A binder for this site has to cover a methionine-rich nonpolar surface while accommodating the arginine, lysine and aspartate side chains scattered in and around it. The site belongs to a tail assembly chaperone from Erysipelotrichaceae and is formed by helices, strands and loops.

The target sequence, which may be one domain of the protein, is: MEITIKNKTYPLKASFAFLKKIESMDRRTADGTEMDMGLVNAIVMARDTGDMRYLVDLIWALNAGQKPVLERSAVESYLEDECEDPEALLNEVIDFLSRANVCKLRLKKMGIIKEQATENPSLSA

The starting design is a 78-residue minibinder: MKVTYEEDGIEFTADGDKLTVKYKGKTLTIDTKKSDYDDVRKKIKAFLKKIDPKQADKLWKAALISYNVIAMYVAKNQ

Predicted structure:
């Protein structure tokens, strides 16, 4: 996936560098278990609350380990001034992540995206 | 398995297929076997909006985070 900001194109890749960066943004503890919540919370908060700061975090982290380097402030300015359809951009990012090897299993297991149906679903009870 | 997580005065308890949400002395109980993620999300939002409509958006954000934490904990321990 790519994003073009002020006529400059930046690669966006669902890499392990992305995963490390986004997961570091939110860690929670329940019953003594520490959990990396950055990926899940960024997706859910952007999608379900419309909090654009999480979309900024997702796009910025997707550039991790890529060249040219995309600054977080450039993503912010893009969403403020240049992007014509932020909802379409959000849906594109969510769709990209839902198919990405580094995160799709986690998202399916948590029920955030649906598991794919089998080719031959049962027709009888 | 039983786990509790609290944020912003909203307490989530998962005990098997039973999810309990407590806020300001009110309780919502959800059967997670009968509700997918979207159903749970909608029920929690409606519950919080009914109790505290002035802070619903802030509480809604905290509630989503708390539910995700609970869901992640359950997924890691199954």
């Amino acid at each position: 996936m790519e994003i073009t900001i002020k006529n400059k194109t930046y690669p966006l890749k669902a890499s392990f560098a992305f995963l490390k960066k986004i997961e570091s943004m939110d860690r929670r503890t329940a019953d003594g278990t520490e959990m990396d919540m950055g990926l899940v919370n960024a997706i859910v908060m952007a999608r379900d609350t419309g909090d654009m700061r999480y979309l900024v975090d997702l796009i910025w982290a997707l550039n991790a380990g890529q060249k040219p380097v995309l600054e977080r402030s450039a993503v912010e300015s893009y969403l403020e001034d240049e992007c014509e359809d932020p909802e379409a951009l959000l849906n594109e990012v969510i769709d990209f992540l839902s198919r990405a090897n580094v995160c799709k299993l986690r998202l399916k297991k948590m029920g955030i995206i649906k598991e794919q149906a089998t080719e031959n679903p049962s027709l009888s009870a | 398995m039983k786990v509790t997580y609290e944020e912003d005065g909203i307490e989530f308890t998962a005990d098997g297929d039973k999810l309990t949400v407590k806020y300001k002395g009110k309780t919502l109980t959800i059967d997670t076997k009968k509700s997918d993620y979207d159903d749970v999300r909608k029920k929690i939002k409606a519950f919080l909006k009914k109790i505290d409509p002035k802070q619903a958006d802030k509480l809604w954000k905290a509630a989503l985070i708390s539910y995700n934490v609970i869901a992640m904990y359950v997924a890691k321990n199954q």

All structures and changes in binding described here come from computation, and none has been measured.

The binder's second helix supplies most of the starting interface, running from target Met45 and Thr49 past Val40 and Asn41 to Met35 and Met37. Binder Tyr37 and Arg41 join in from the first helix, while Tyr5 and Glu7 on its first strand reach target Arg28. Each variant is built on and compared with the current lead, initially the starting design.

The first variant has tyrosine in place of Val69 and glutamate in place of Tyr73, both on the second helix. The valine rests against target Arg28 and Met37, while Tyr73 covers target Ala30, Asp31, Thr33 and Met35 and hydrogen-bonds to Asp31. Predicted binding is far weaker, and no reliable bound arrangement emerges. Crowding at position 69 or repulsion between the glutamate and target Asp31 could be responsible.

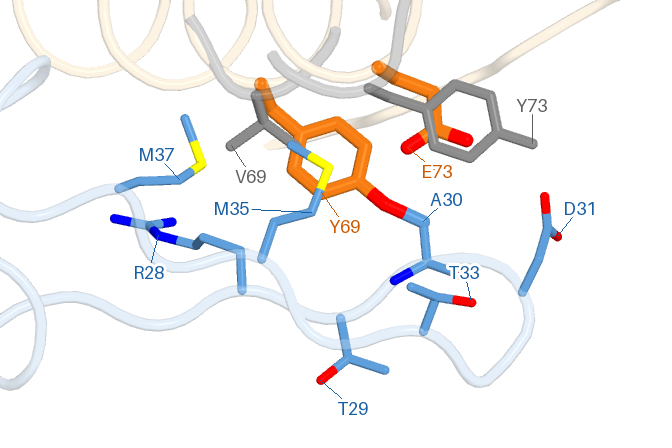
Tyrosine in place of binder Val69 and glutamate in place of Tyr73, with old side chains gray, new ones orange, and target residues including Arg28, Asp31 and Met37 blue. Here and below, any dashes link polar atoms that lie close in one sampled model; a bond that most other predictions lack is treated as absent in the text.

Near the end of the same helix, leucine goes in place of Ala75, which has no consistent contact with the target. Computed binding goes up, and this variant becomes the current lead. Leu75 lies against target Lys109. Lysine's charge sits at the tip of a hydrocarbon chain, and the longer leucine probably reaches nonpolar surface there that alanine cannot.

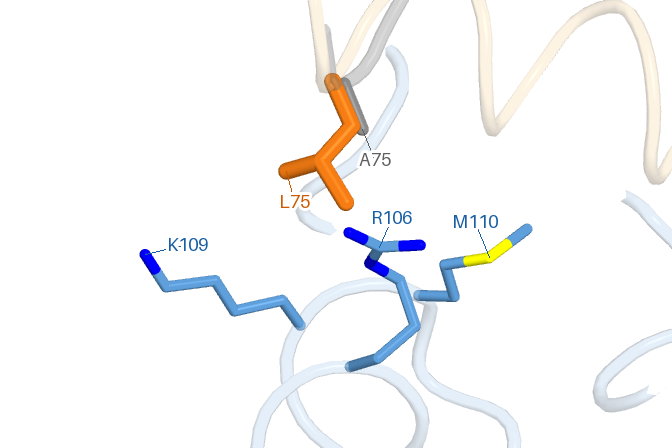
Leucine in place of binder Ala75, beside target Arg106, Lys109 and Met110.

Tryptophan in place of Lys61 alters a second-helix residue that touches target Met45 and Thr49 and forms a salt bridge with Asp51. Predicted binding is reduced. The ring contacts the same residues but cannot pair with the aspartate's charge, which suggests that bulk does not make up for the salt bridge.

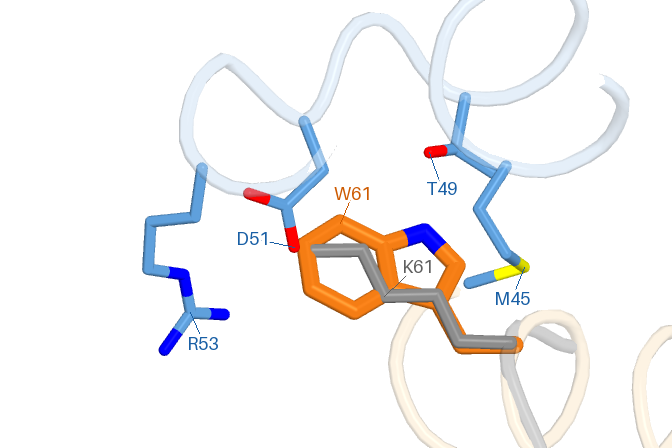
Tryptophan in place of binder Lys61, with target Met45, Thr49, Asp51 and Arg53.

In a binder loop, asparagine goes in place of Ser35, which only grazes target Asn120. Predicted binding is essentially unchanged, so the swap is not kept. Asn35 gains a backbone hydrogen bond with that residue, but such a bond at the interface's edge may be worth little more than one to water.

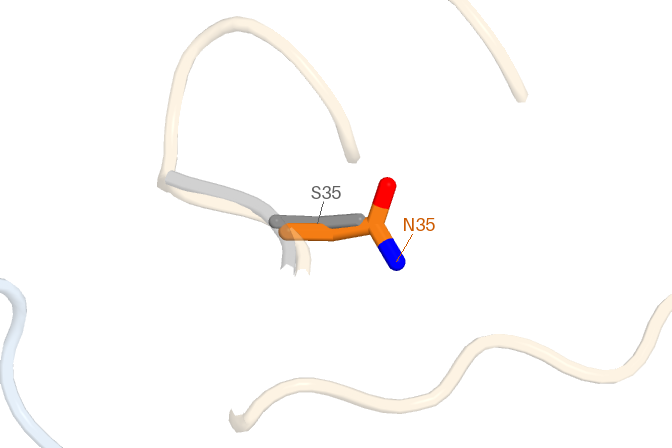
Asparagine in place of binder Ser35, with no target residue near enough to show.

The next variant puts lysine in place of Asn68 and glutamine in place of Val69, midway along the second helix. Asn68 touches target Val40 and hydrogen-bonds to Asn41, and the valine meets target Arg28 and Met37. Computed binding goes down sharply. The binder can no longer be placed with confidence, perhaps because long polar side chains suit this partly nonpolar patch poorly.

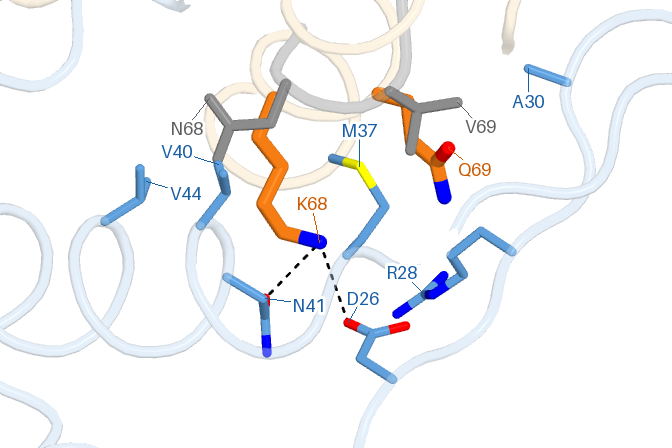
Lysine in place of binder Asn68 and glutamine in place of Val69, near target Arg28, Met37, Val40 and Asn41.

Two loop swaps come together: glutamate in place of Asp17, which brushes target Leu123 and Ser124, and glutamate in place of Asp36, which forms a salt bridge with target Lys114. Predicted binding stays about the same, and neither is retained. Glu17 has no lasting contact and Glu36 keeps the bridge, so the pairing appears to tolerate a longer acid.

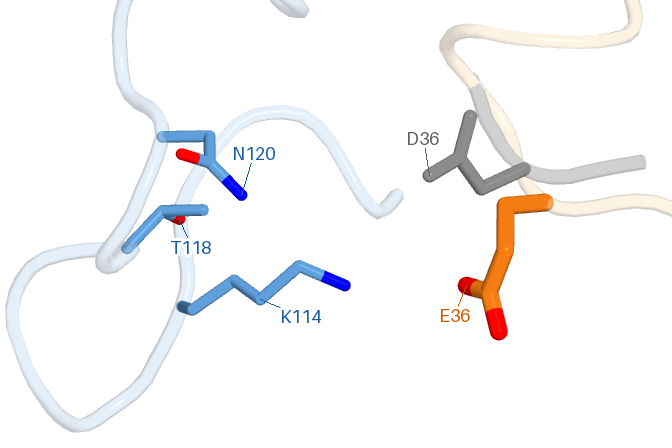
Glutamate in place of binder Asp36, with target Lys114, Thr118 and Asn120.

Isoleucine in place of Lys33 changes a loop residue with no regular partner on the target. Computed binding holds roughly level, and the current lead stands. The isoleucine finds no partner either, so its nonpolar surface presumably goes unused.

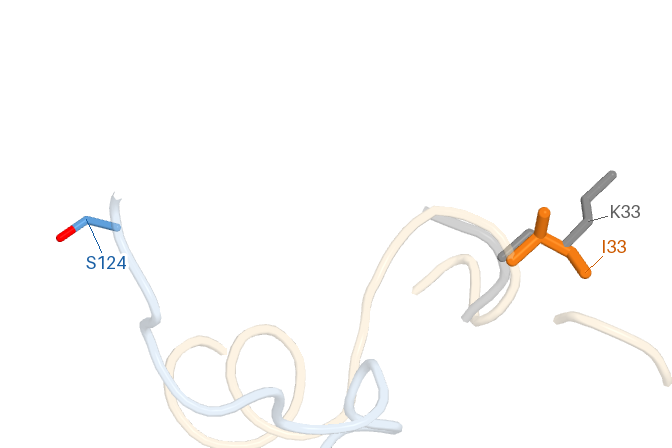
Isoleucine in place of binder Lys33, with target Ser124.

Back on the second helix, lysine in place of Met72 accompanies glutamate in place of Tyr73. The methionine nestles among target Met35, Met37, Arg106 and Met110, next to the tyrosine's patch around target Ala30 and Asp31. Predicted binding is greatly reduced, and there is no dependable model of the complex. Burying charges against methionines is a likely cost, although the two swaps cannot be judged separately.

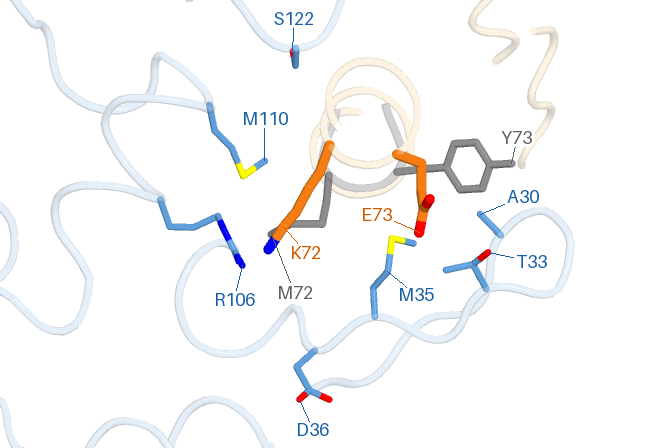
Lysine in place of binder Met72 and glutamate in place of Tyr73, overlaid on the earlier design's pose, with target Ala30, Met35, Arg106 and Met110.

Lysine in place of Met72 is also paired with alanine in place of Asn68, altering the residues that meet the target's methionine cluster and its Asn41. The result is much weaker predicted binding, with the binder's position left uncertain. Both variants carrying Lys72 fare badly, but neither isolates it, and here the loss of the asparagine's hydrogen-bonding group may matter too.

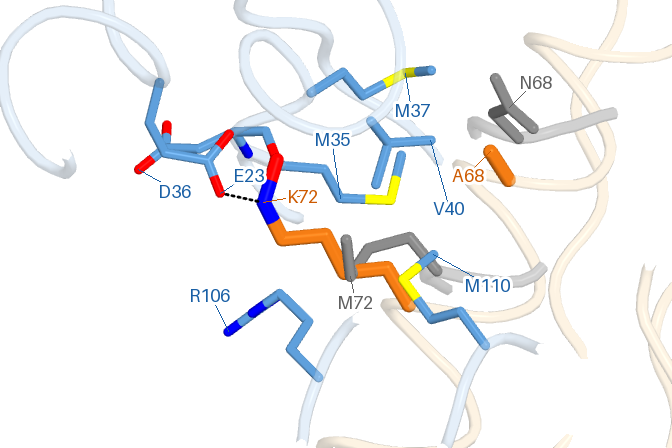
Lysine in place of binder Met72 and alanine in place of Asn68, near target Met35, Met37, Val40 and Met110.

Another variant has phenylalanine in place of Tyr37 and valine in place of Asn68. The first-helix tyrosine lies against target Val44, Gly111 and Ile112, while the asparagine bonds to target Asn41. Computed binding falls steeply. Phe37 keeps those ring contacts, and Val68 touches target Met37, Val40 and Val44 but cannot make the hydrogen bond. Nonpolar contact alone seems insufficient, though the missing hydroxyl, the missing amide and valine's poor fit to helices could each contribute.

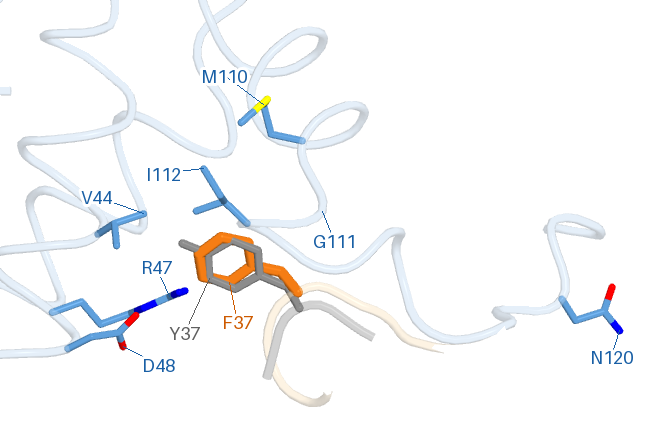
Phenylalanine in place of binder Tyr37, with target Val44, Asp48, Gly111 and Ile112.

Leucine in place of Gly16 is combined with aspartate in place of Ile65. The loop glycine skims target Leu123, and the second-helix isoleucine sits on target Asn41 and Met45. Predicted binding is far weaker. Leu16 makes no stable contact, while Asp65 gains a salt bridge to target Arg28 and a hydrogen bond to Asn41 but lies near the target's negative Asp26. Binder Glu7 also loses its bridge to that arginine, so the new acid may merely displace an existing partner while adding repulsion.

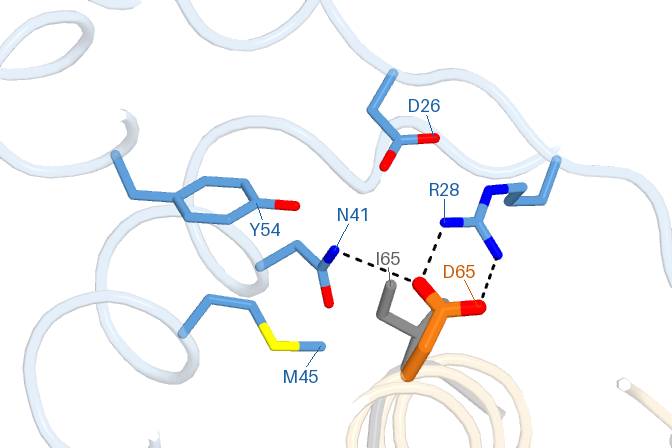
Aspartate in place of binder Ile65, among target Asp26, Arg28, Asn41 and Met45.

On the third strand, alanine goes in place of Leu19, which contacts Leu123 near the end of the target chain. Computed binding goes down. Alanine does not keep that contact, and binder Tyr5 loses touch with target Ala30. The leucine may help directly or by supporting the binder's fold.

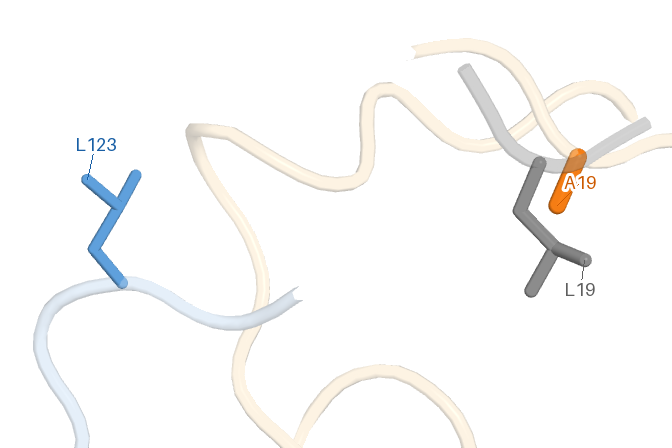
Alanine in place of binder Leu19, with target Leu123.

Leucine in place of Val69 enlarges the side chain facing target Arg28 and Met37. There is no appreciable change in predicted binding, and valine stays. Leu69 additionally reaches target Ala30 and Met35, but binder Tyr5 loses its hydrogen bond to target Arg28, so the gain and loss may cancel.

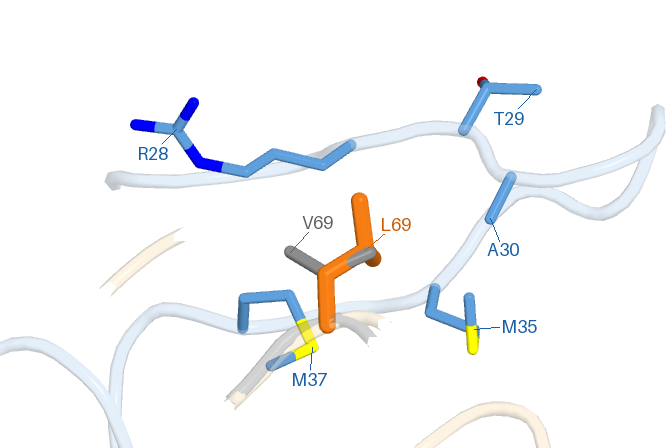
Leucine in place of binder Val69, with target Arg28, Ala30, Met35 and Met37.

Histidine in place of Asp36 and asparagine in place of Tyr73 alter the loop partner of target Lys114 and the ring bonded to target Asp31. Predicted binding is reduced. His36 loses the salt bridge and only brushes target Thr118, Glu119 and Asn120. Asn73 touches target Met35 and hydrogen-bonds to the backbone of Ala30, but covers less of the patch. Either loss could explain the decline.

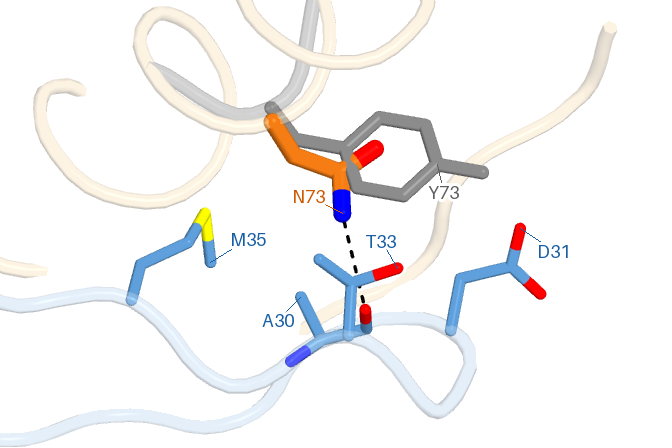
Asparagine in place of binder Tyr73, with target Ala30, Asp31, Thr33 and Met35.

Threonine in place of Asp17 revisits the loop position that lightly touches target Leu123 and Ser124. Computed binding is much as before, and the swap is set aside. Like glutamate earlier, threonine makes no persistent contact, suggesting that this position contributes little.

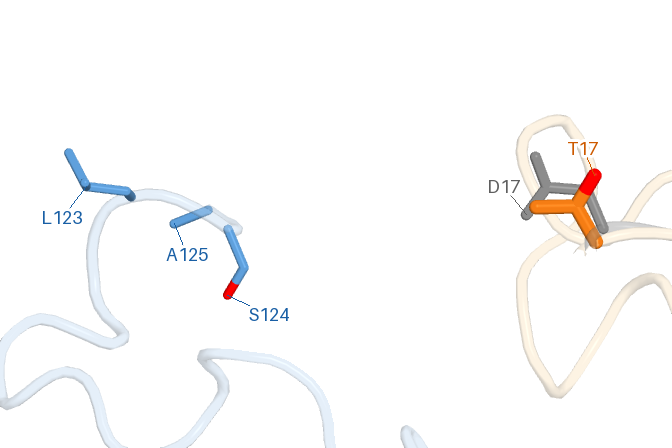
Threonine in place of binder Asp17, with target Leu123, Ser124 and Ala125.

A further variant has asparagine in place of Lys26, a fourth-strand residue with no steady partner, and alanine in place of Leu75, which leans on target Lys109. Predicted binding is weaker. Neither new residue engages the target. Because leucine at position 75 helped as a single swap, its removal is the likelier cause.

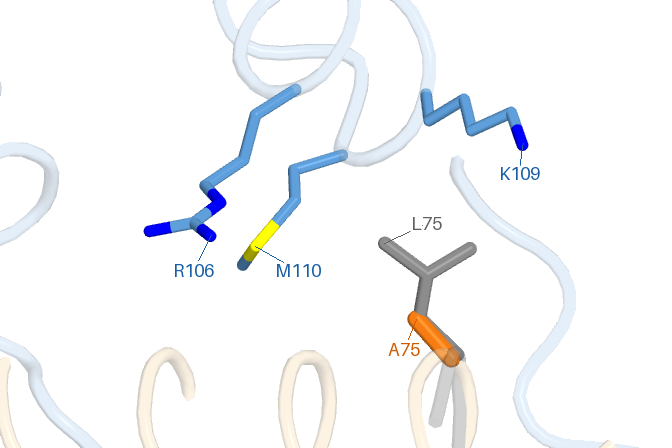
Alanine in place of binder Leu75, beside target Arg106, Lys109 and Met110.

Phenylalanine in place of Leu75 changes the same neighbour of target Lys109, now with methionine in place of the terminal Gln78, which just reaches target Ser122. Computed binding goes down. Phe75 still meets the lysine, and Met78 has no settled contact. The contacts offer no clear explanation, though a rigid ring may fit less well than leucine.

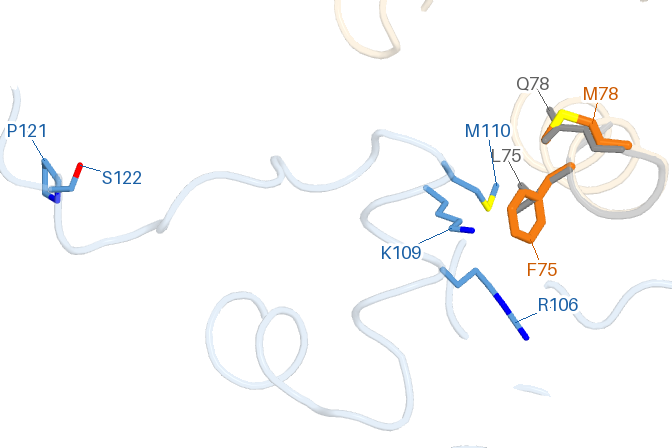
Phenylalanine in place of binder Leu75 and methionine in place of Gln78, with target Lys109, Met110 and Ser122.

Glutamate in place of Asp15 is paired with phenylalanine in place of Trp60. The second-strand aspartate has no sustained target contact, while the second-helix tryptophan rests on target Asp48 and Thr49. Predicted binding is improved, and both swaps enter the current lead. Glu15 remains unengaged, Phe60 touches target Thr49, and binder Ala71 now meets target Met110. However, binder Tyr37 leaves target Ile112, and binder Arg41 loses its salt bridge to target Asp48. The smaller ring may let the helix settle better, but neither swap can be credited alone.

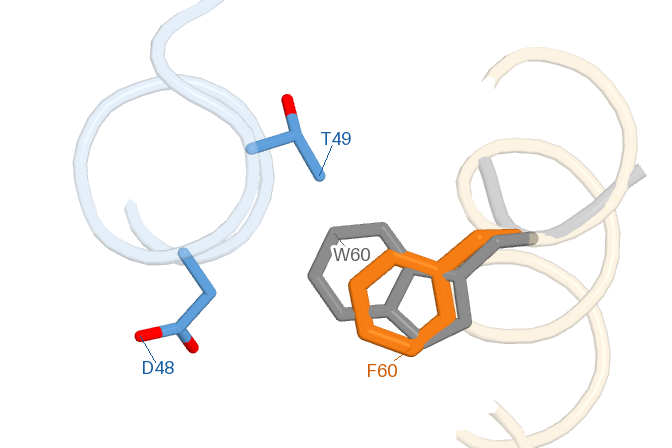
Phenylalanine in place of binder Trp60, with target Asp48 and Thr49.

This variant is the best design overall, carrying glutamate in place of Asp15, phenylalanine in place of Trp60 and leucine in place of Ala75. Its predicted binding is far stronger than that of the starting design, and its interface is modelled with confidence.

Its sequence is: MKVTYEEDGIEFTAEGDKLTVKYKGKTLTIDTKKSDYDDVRKKIKAFLKKIDPKQADKLFKAALISYNVIAMYVLKNQ

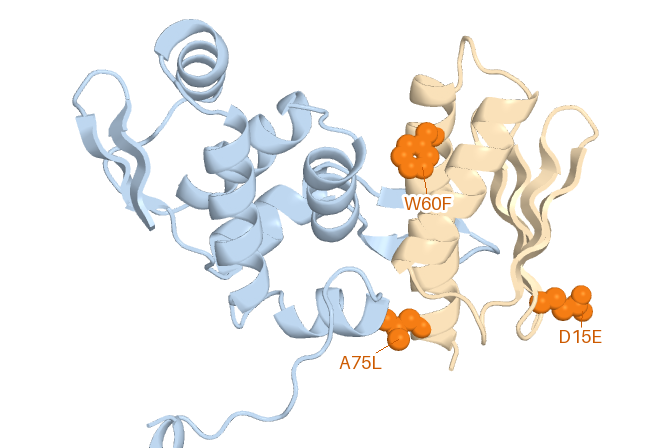
The whole final complex, with the target pale blue, the binder pale orange and side chains that differ from the start as orange spheres.

For this target, the predictions favor a helix with a largely nonpolar face and a few well-placed polar groups. Binder Met72 occupies the target's methionine cluster, Ile65 covers target Met45, and Tyr73 offers both a ring and a hydrogen bond near target Asp31. Valine and leucine serve about equally at position 69, and leucine at position 75, against target Lys109, gives the only gain traced to a single swap. Phenylalanine at position 60 is favored in combination with Glu15, and Leu19 is preferred to alanine.

The favored polar pairings are binder Asn68 with target Asn41, binder Lys61 with target Asp51, an acid at binder position 36 with target Lys114, and, in the final model, binder Tyr37 with target Asp48. Of these, only Lys61 is tested on its own. The largest predicted losses all come from paired swaps that put charge at binder positions 65, 68, 72 or 73, or that strip the polar groups from Tyr37 and Asn68 together, so these are the changes the predictions most strongly discourage.